Biochemist: The site on this DRBM domain-containing protein from Lactarius akahatsu mixes tyrosines and methionines with glutamines and a glutamate, across helix and strand. How does a nanobody cover the greasy parts while satisfying the polar ones?

The target is: MSCPVDPVRDLNNYLQGHSRGNLTTLLSWETTQQGPPHQVMHYATAKFQGQGIGYGNGLSKGMAKAMATAEALQYLRQMYPN

The starting nanobody is: QVQLQESGGGLVQPGGSLRLSCAASGSISNIRRMGWYRQAPGKQRELVAAIFNSGFKLYADSVKGRFTISRDNAKNTVYLQMNSLKPEDTAVYYCTARISERAIIYWGQGTQVTVSS

This is the structural model for those sequences.
Amino acid sequence: MSCPVDPVRDLNNYLQGHSRGNLTTLLSWETTQQGPPHQVMHYATAKFQGQGIGYGNGLSKGMAKAMATAEALQYLRQMYPN
Amino acid sequence: QVQLQESGGGLVQPGGSLRLSCAASGSISNIRRMGWYRQAPGKQRELVAAIFNSGFKLYADSVKGRFTISRDNAKNTVYLQMNSLKPEDTAVYYCTARISERAIIYWGQGTQVTVSS
């Protein structure tokens, strides 16, 4: 039995535990893509309060965002430990 | 554009140490984060360590306590001190740089680190 990691859910749960304001206004993602149509690489930046704190890339926007979100969670856990 | 020059990789016994260096040149005034990713054969590329302009340092759980990232701002160079190396650390290590808030990341050429008994 496996339980897949969900970085977006984990980040939302973490922020709810530490936020004193609206969590959705503290988070944003930017995405871009590079390369020819058959070799497109997607890039994502996870931002907290306008600052890039996690970065990702992948063969889809979803993969890039998940990687960026996982890095952002590591950043927030290490910047604001319990 | 940003150019990244890596050095310091090699072959080392388990328990040994290596120090990687990465010098940044070109349009470097807006670099916000520098760091290291690694990729072992058959595995996805993973973040190892990063240092932000603020001085905040971020580490993967697997290397925390063994690896130390540092920066020499005068030389625009980051270092990765890798201690207590394990065979699981065998990978190509890539220096990376992020400028401002752009989503695009700059990569070095990679340097091989091999930890073998």

Structural biologist: All structures and outcomes here are computed; no affinity is measured. Numbering runs sequentially along each chain, without an antibody scheme. The nanobody starts with CDR2 against a target helix, CDR3 against the strands, and CDR1 and framework residues near the target's E71.

Biochemist: What does R33Q, in CDR1, do to the strength of the complex?

Structural biologist: It weakens it greatly, by prediction. R33 forms a salt bridge with the target's E71 and lies against its Y55. With glutamine, no reliable binding mode emerges, probably because the shorter, neutral side chain cannot replace that charge pair.

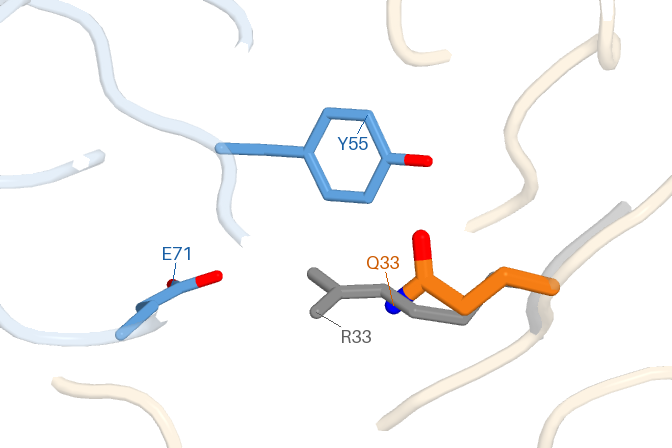
R33Q laid onto the earlier pose, with the old side chain gray, the new one orange and target Y55 and E71 blue. Only one of the repeated predictions is pictured each time, with dashes for its possible hydrogen bonds; some don't hold up in repeat predictions, and the text doesn't count them.

Biochemist: I only have budget for variants that improve binding. Does L58I, in CDR2, qualify?

Structural biologist: It qualifies; predicted binding rises sharply. Leucine touches the target's Q74 and Q78. Isoleucine keeps both and adds Y75, while the nanobody's L47 gains contact with Q74. Branching nearer the backbone seems to fit this helix better. L58I joins the running best.

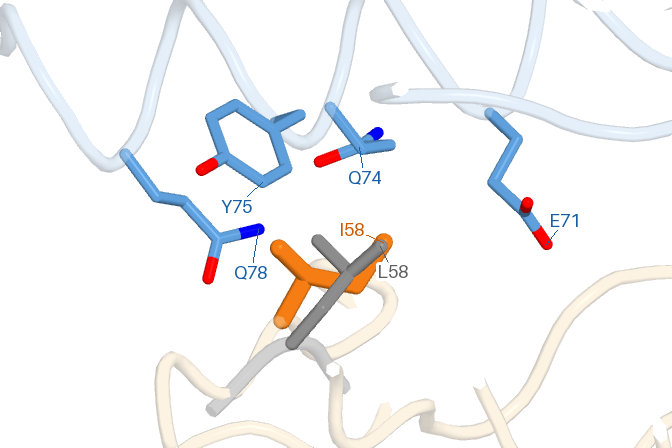
L58I beside target E71, Q74, Y75 and Q78.

Biochemist: In what direction, if any, would F56N in CDR2 with I105Y in CDR3 move binding?

Structural biologist: Steeply downward, in the prediction. F56 covers the target's Y75, Q78 and M79; asparagine hydrogen-bonds to Y75 but loses Q78. Y105 keeps isoleucine's contacts with target Y43, Y55 and G56, adds N57 and M67, and hydrogen-bonds to E71. The nanobody's L47 leaves Q74. The new contacts may not repay the missing phenyl ring, though either mutation could be responsible.

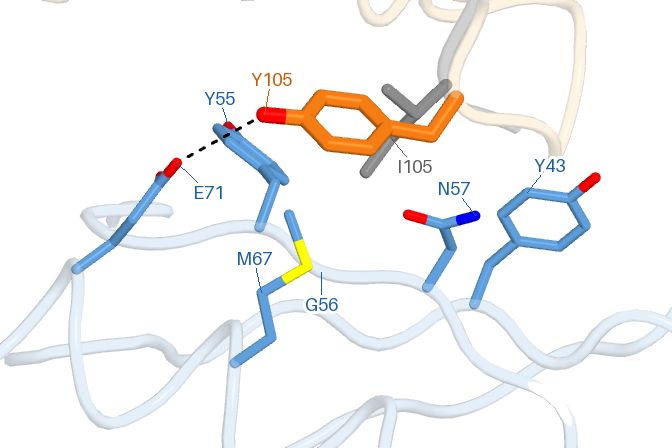
I105Y among target Y43, Y55, G56, N57, M67 and E71.

Biochemist: Would K57T with I58G, both in CDR2, outcompete the running best?

Structural biologist: No, it is predicted to lose badly, and its placement is uncertain. K57 only grazes the target's Q78, whereas I58 rests against Q74, Y75 and Q78. Glycine removes that side chain and loosens the backbone, making it the likelier cause.

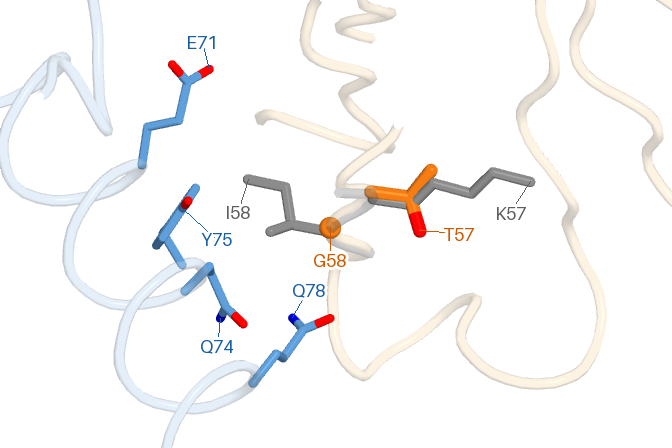
I58G and K57T laid onto the earlier pose near target Q74, Y75 and Q78.

Biochemist: Characterise the effect of F52Y, in CDR2.

Structural biologist: Favourable: predicted binding improves. Phenylalanine contacts the target's I53, Y55 and Y75. Tyrosine keeps I53 and Y75 and hydrogen-bonds to E71 and the I53 backbone. Its hydroxyl apparently links strand and helix, outweighing lost contact with Y55 and the nanobody's L47 and I58 leaving Q74. F52Y is carried forward.

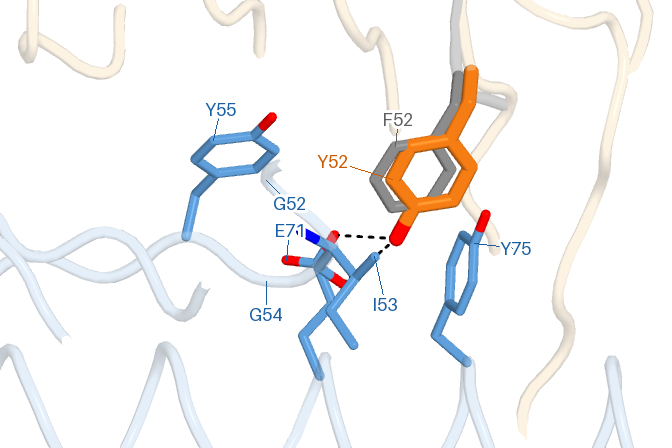
F52Y with target I53, Y55, E71 and Y75.

Biochemist: What's the likely effect of F56Y with I104S, in CDR3?

Structural biologist: Likely a large loss in binding, with no trustworthy arrangement predicted. Tyrosine adds a hydroxyl to the ring lying over target Y75 and M79, and serine removes the hydrocarbon that meets Q34 and Y43. Either could spoil a nonpolar contact.

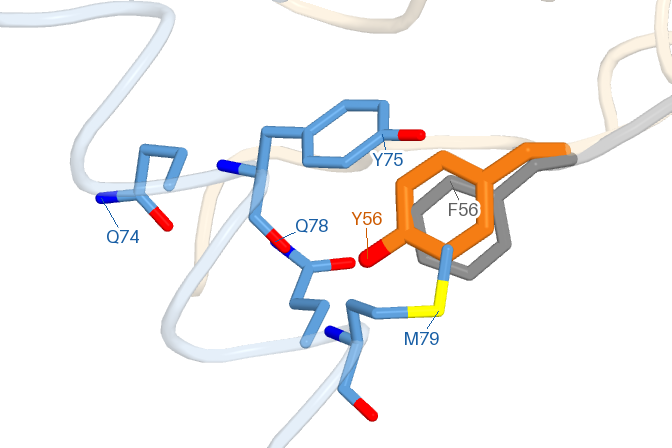
F56Y laid onto the earlier pose beside target Y75, Q78 and M79.

Biochemist: What does Y52E do to the complex?

Structural biologist: It severely weakens the modelled complex, leaving no dependable orientation. Glutamate gives up the ring against target I53 and Y75, and replaces a hydrogen-bond donor to E71 with a like charge. Repulsion plausibly contributes.

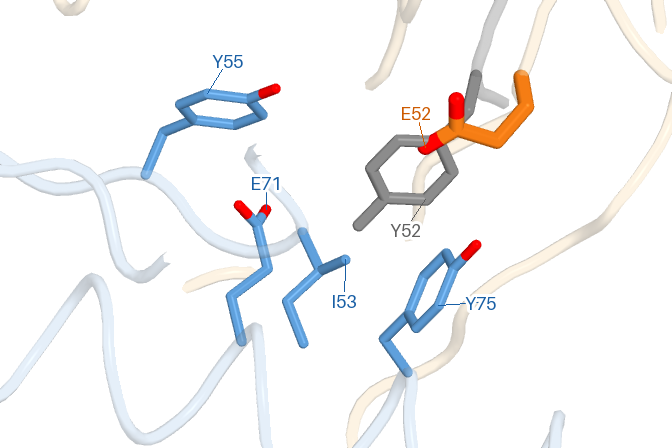
Y52E near target I53, Y55, E71 and Y75.

Biochemist: Does Y59F, in CDR2, earn a place in my budget?

Structural biologist: It doesn't; predicted binding is about flat. Both residues hydrogen-bond to the target's Q78 through the backbone, so the hydroxyl appears dispensable. The running best keeps Y59.

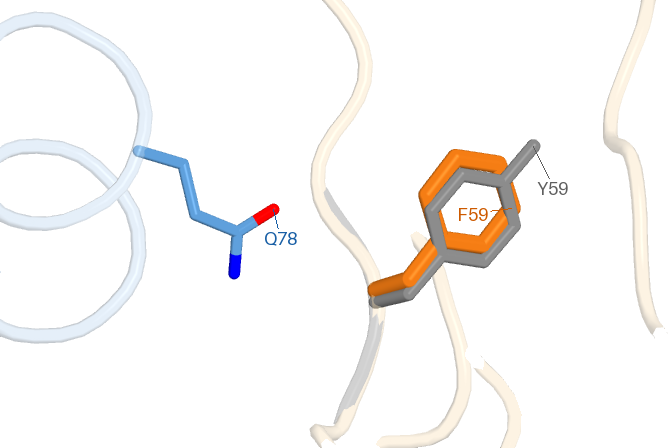
Y59F beside target Q78.

Biochemist: Which way would R33Y with Y52R move binding?

Structural biologist: Far downward, as computed, with no convincing docking. The pair removes R33's salt bridge to target E71 along with Y52's ring and hydroxyl. An arginine at 52 does not appear to compensate, though the two effects cannot be separated.

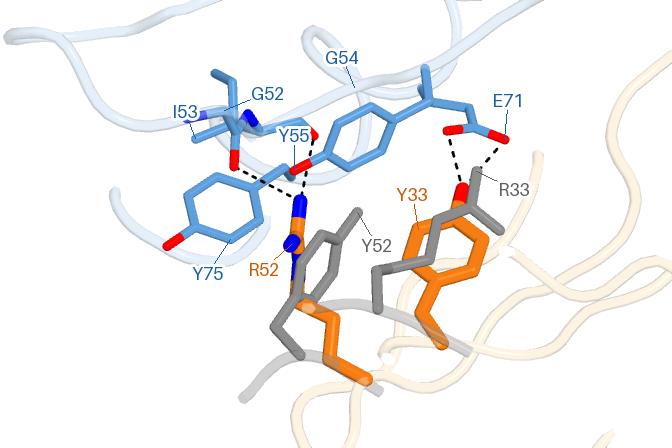
Y52R and R33Y near target I53, Y55, E71 and Y75.

Biochemist: Would F56W with Y59L outcompete the running best?

Structural biologist: No, it is expected to lose heavily, and the prediction cannot place it securely. Tryptophan may be too bulky for F56's seat on target Y75, Q78 and M79. Leucine could keep the backbone bond to Q78, but losing the ring at 59 might unsettle the loop.

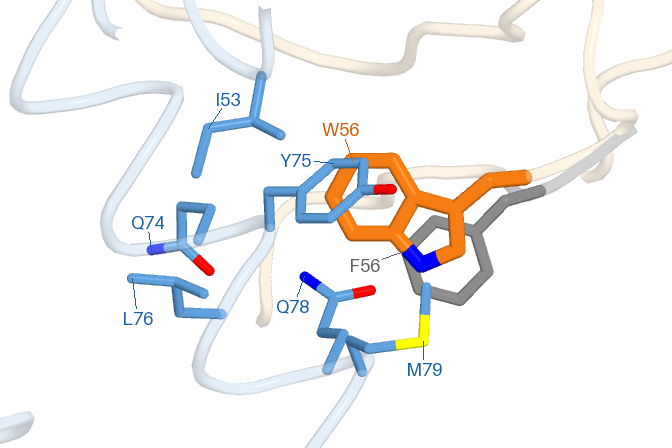
F56W laid onto the earlier pose near target Y75, Q78 and M79.

Biochemist: How would you characterise F56N with I105P?

Structural biologist: Very unfavourable: predicted binding suffers, and no clear complex forms in the model. Asparagine again removes the ring from the target helix. Proline replaces the isoleucine touching target Y43, Y55 and G56, and may distort CDR3.

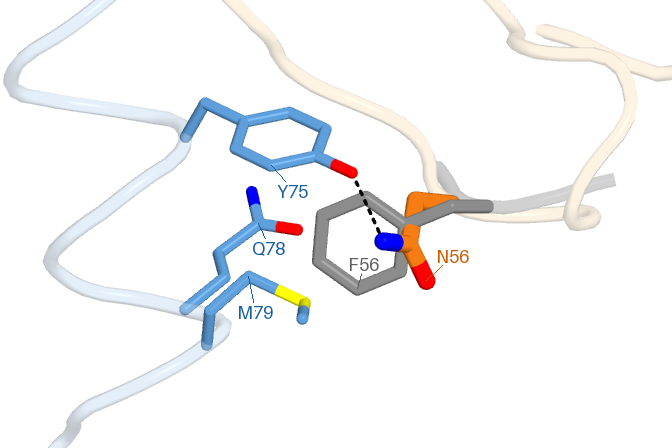
F56N beside target Y75, Q78 and M79.

Biochemist: What's the likely effect of Y52R with F56Y?

Structural biologist: Likely a major loss, with the computed position in doubt. Both original rings touch the target's Y75, so changing them together may disturb that shared patch. This round cannot say which matters more.

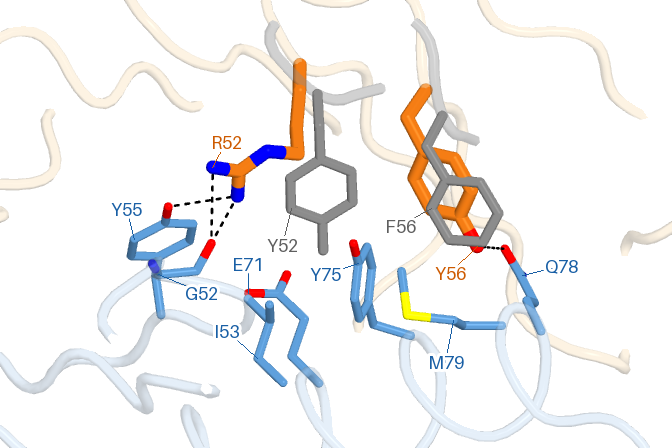
Y52R and F56Y around target I53, E71, Y75, Q78 and M79.

Biochemist: What do R98K and I105T, both in CDR3, do to the complex?

Structural biologist: They strengthen it, according to the prediction. Both new residues still touch the target's Y55, but lysine drops arginine's hydrogen bond to T45, and threonine loses Y43 and G56. In the framework, Y37 gains a hydrogen bond to target E71, while R45 contacts M67 and takes over from W107 in bonding to N57. Smaller CDR3 side chains may let the framework settle better. The pair joins the running best, with the credit undivided.

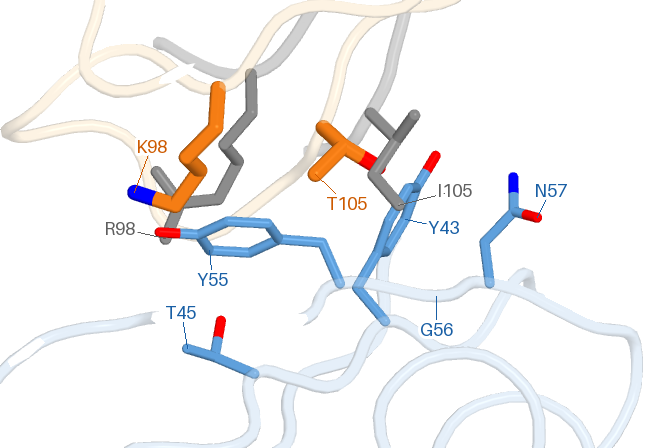
I105T and R98K with target Y43, T45, Y55, G56 and N57.

Biochemist: Does Y52R with T105I qualify for my budget?

Structural biologist: It doesn't; predicted binding goes down. R52 keeps tyrosine's contacts with target I53 and Y75, including the I53 backbone bond, and forms a salt bridge with E71. I105 regains Y43 and G56, but the nanobody's R45 loses its bond to N57. So arginine can fit at 52, and the decline could come from either mutation.

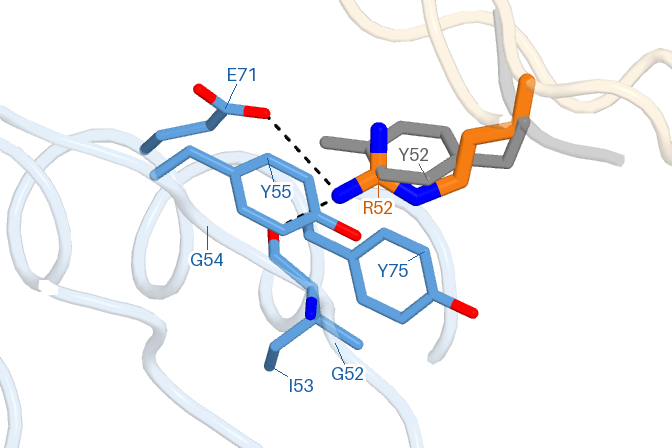
Y52R with target I53, Y55, E71 and Y75.

Biochemist: Where would Y52F take binding?

Structural biologist: Sharply downward in the model, with no assured binding mode. Removing the hydroxyl forfeits hydrogen bonds to target E71 and the I53 backbone. Earlier designs do dock with phenylalanine, so the revised interface may depend more on those bonds.

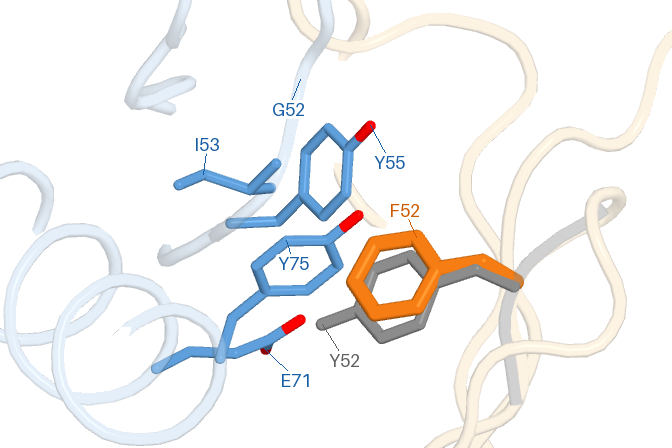
Y52F laid onto the earlier pose near target I53, E71 and Y75.

Biochemist: Would I58K outcompete the running best?

Structural biologist: No, it is predicted to fall far behind, without a credible fit. Isoleucine nestles against the target's Y75 and Q78. A flexible, charged lysine probably fills that space poorly and is costly to bury.

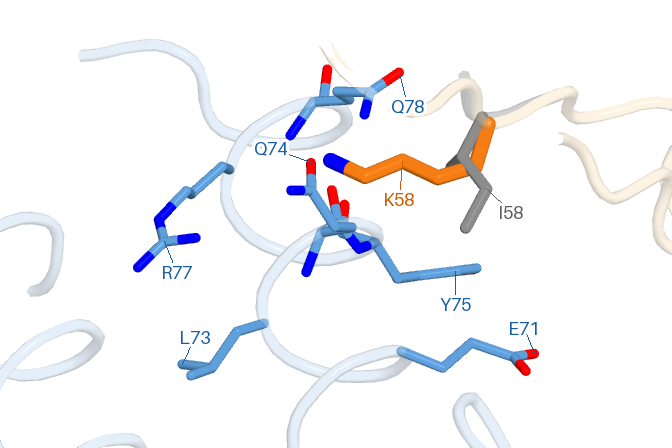
I58K laid onto the earlier pose near target Q74, Y75, R77 and Q78.

Biochemist: Characterise the effect of F56R.

Structural biologist: Strongly unfavourable: predicted binding suffers, and the docking becomes unreliable. This lone mutation suggests that the uncharged patch of target Y75, Q78 and M79 prefers a phenyl ring to a guanidinium.

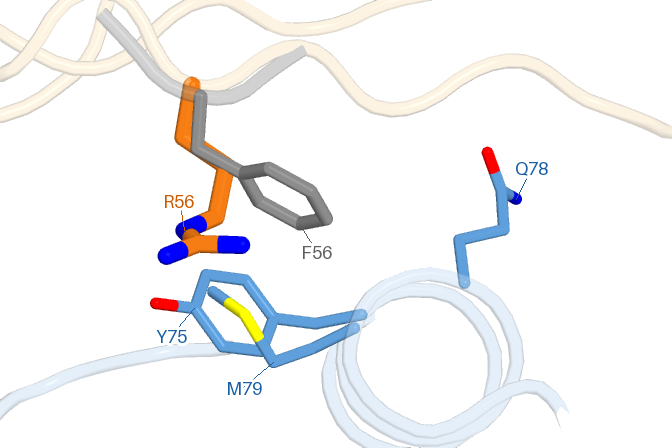
F56R laid onto the earlier pose beside target Y75, Q78 and M79.

Biochemist: What's the likely effect of I104L?

Structural biologist: Likely a large loss in binding. Isoleucine touches the target's Q34 and Y43, but leucine finds no lasting contact. The nanobody shifts, its A103 leaving target T32 and its W107 leaving N57. These residues are isomers, so shape seems to matter, perhaps through the CDR3 conformation.

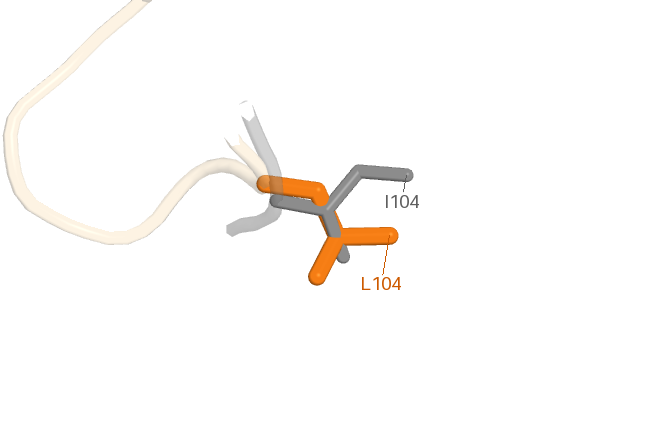
I104L with the old binder laid onto the new pose, and no target residue close enough to draw.

Biochemist: Which design comes out best overall?

Structural biologist: The one carrying F52Y, L58I, R98K and I105T. Its modelled interface is confident, and it is predicted to bind far better than the start.

Its sequence is: QVQLQESGGGLVQPGGSLRLSCAASGSISNIRRMGWYRQAPGKQRELVAAIYNSGFKIYADSVKGRFTISRDNAKNTVYLQMNSLKPEDTAVYYCTAKISERAITYWGQGTQVTVSS

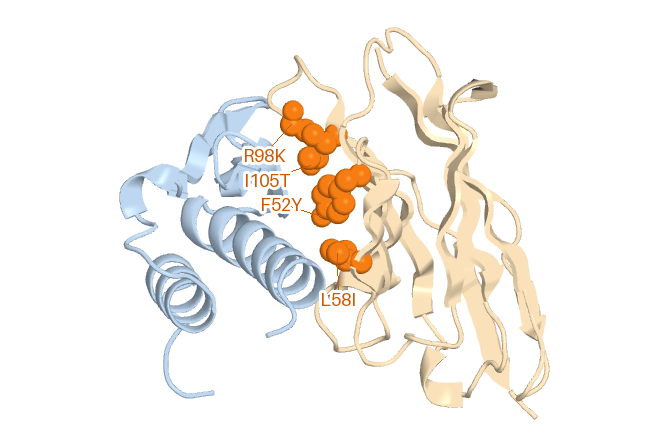
The whole final complex, target pale blue and binder pale orange, with side chains that differ from the start as orange spheres.

Biochemist: So what does this target want from a binder?

Structural biologist: The predictions favour polar partners around its E71: a positive charge from the nanobody's R33, and hydroxyls from Y37 and Y52, the latter also bonding to the target's I53 backbone. Over the target's Y75, Q78 and M79 they favour well-fitted hydrophobes, phenylalanine at 56 and isoleucine at 58. Position 59 contributes through its backbone and accepts tyrosine or phenylalanine.

On the strands, they favour isoleucine at 104 against target Q34 and Y43, and the K98 and T105 pair against Y55, with framework R45 reaching N57 and M67. They disfavour losing the charge at 33, an acid or a missing hydroxyl at 52, positive charges at 56 or 58, and leucine at 104. Every variant replacing F56 fares much worse, though most carry a second mutation. Extra contacts alone do not assure better predicted binding.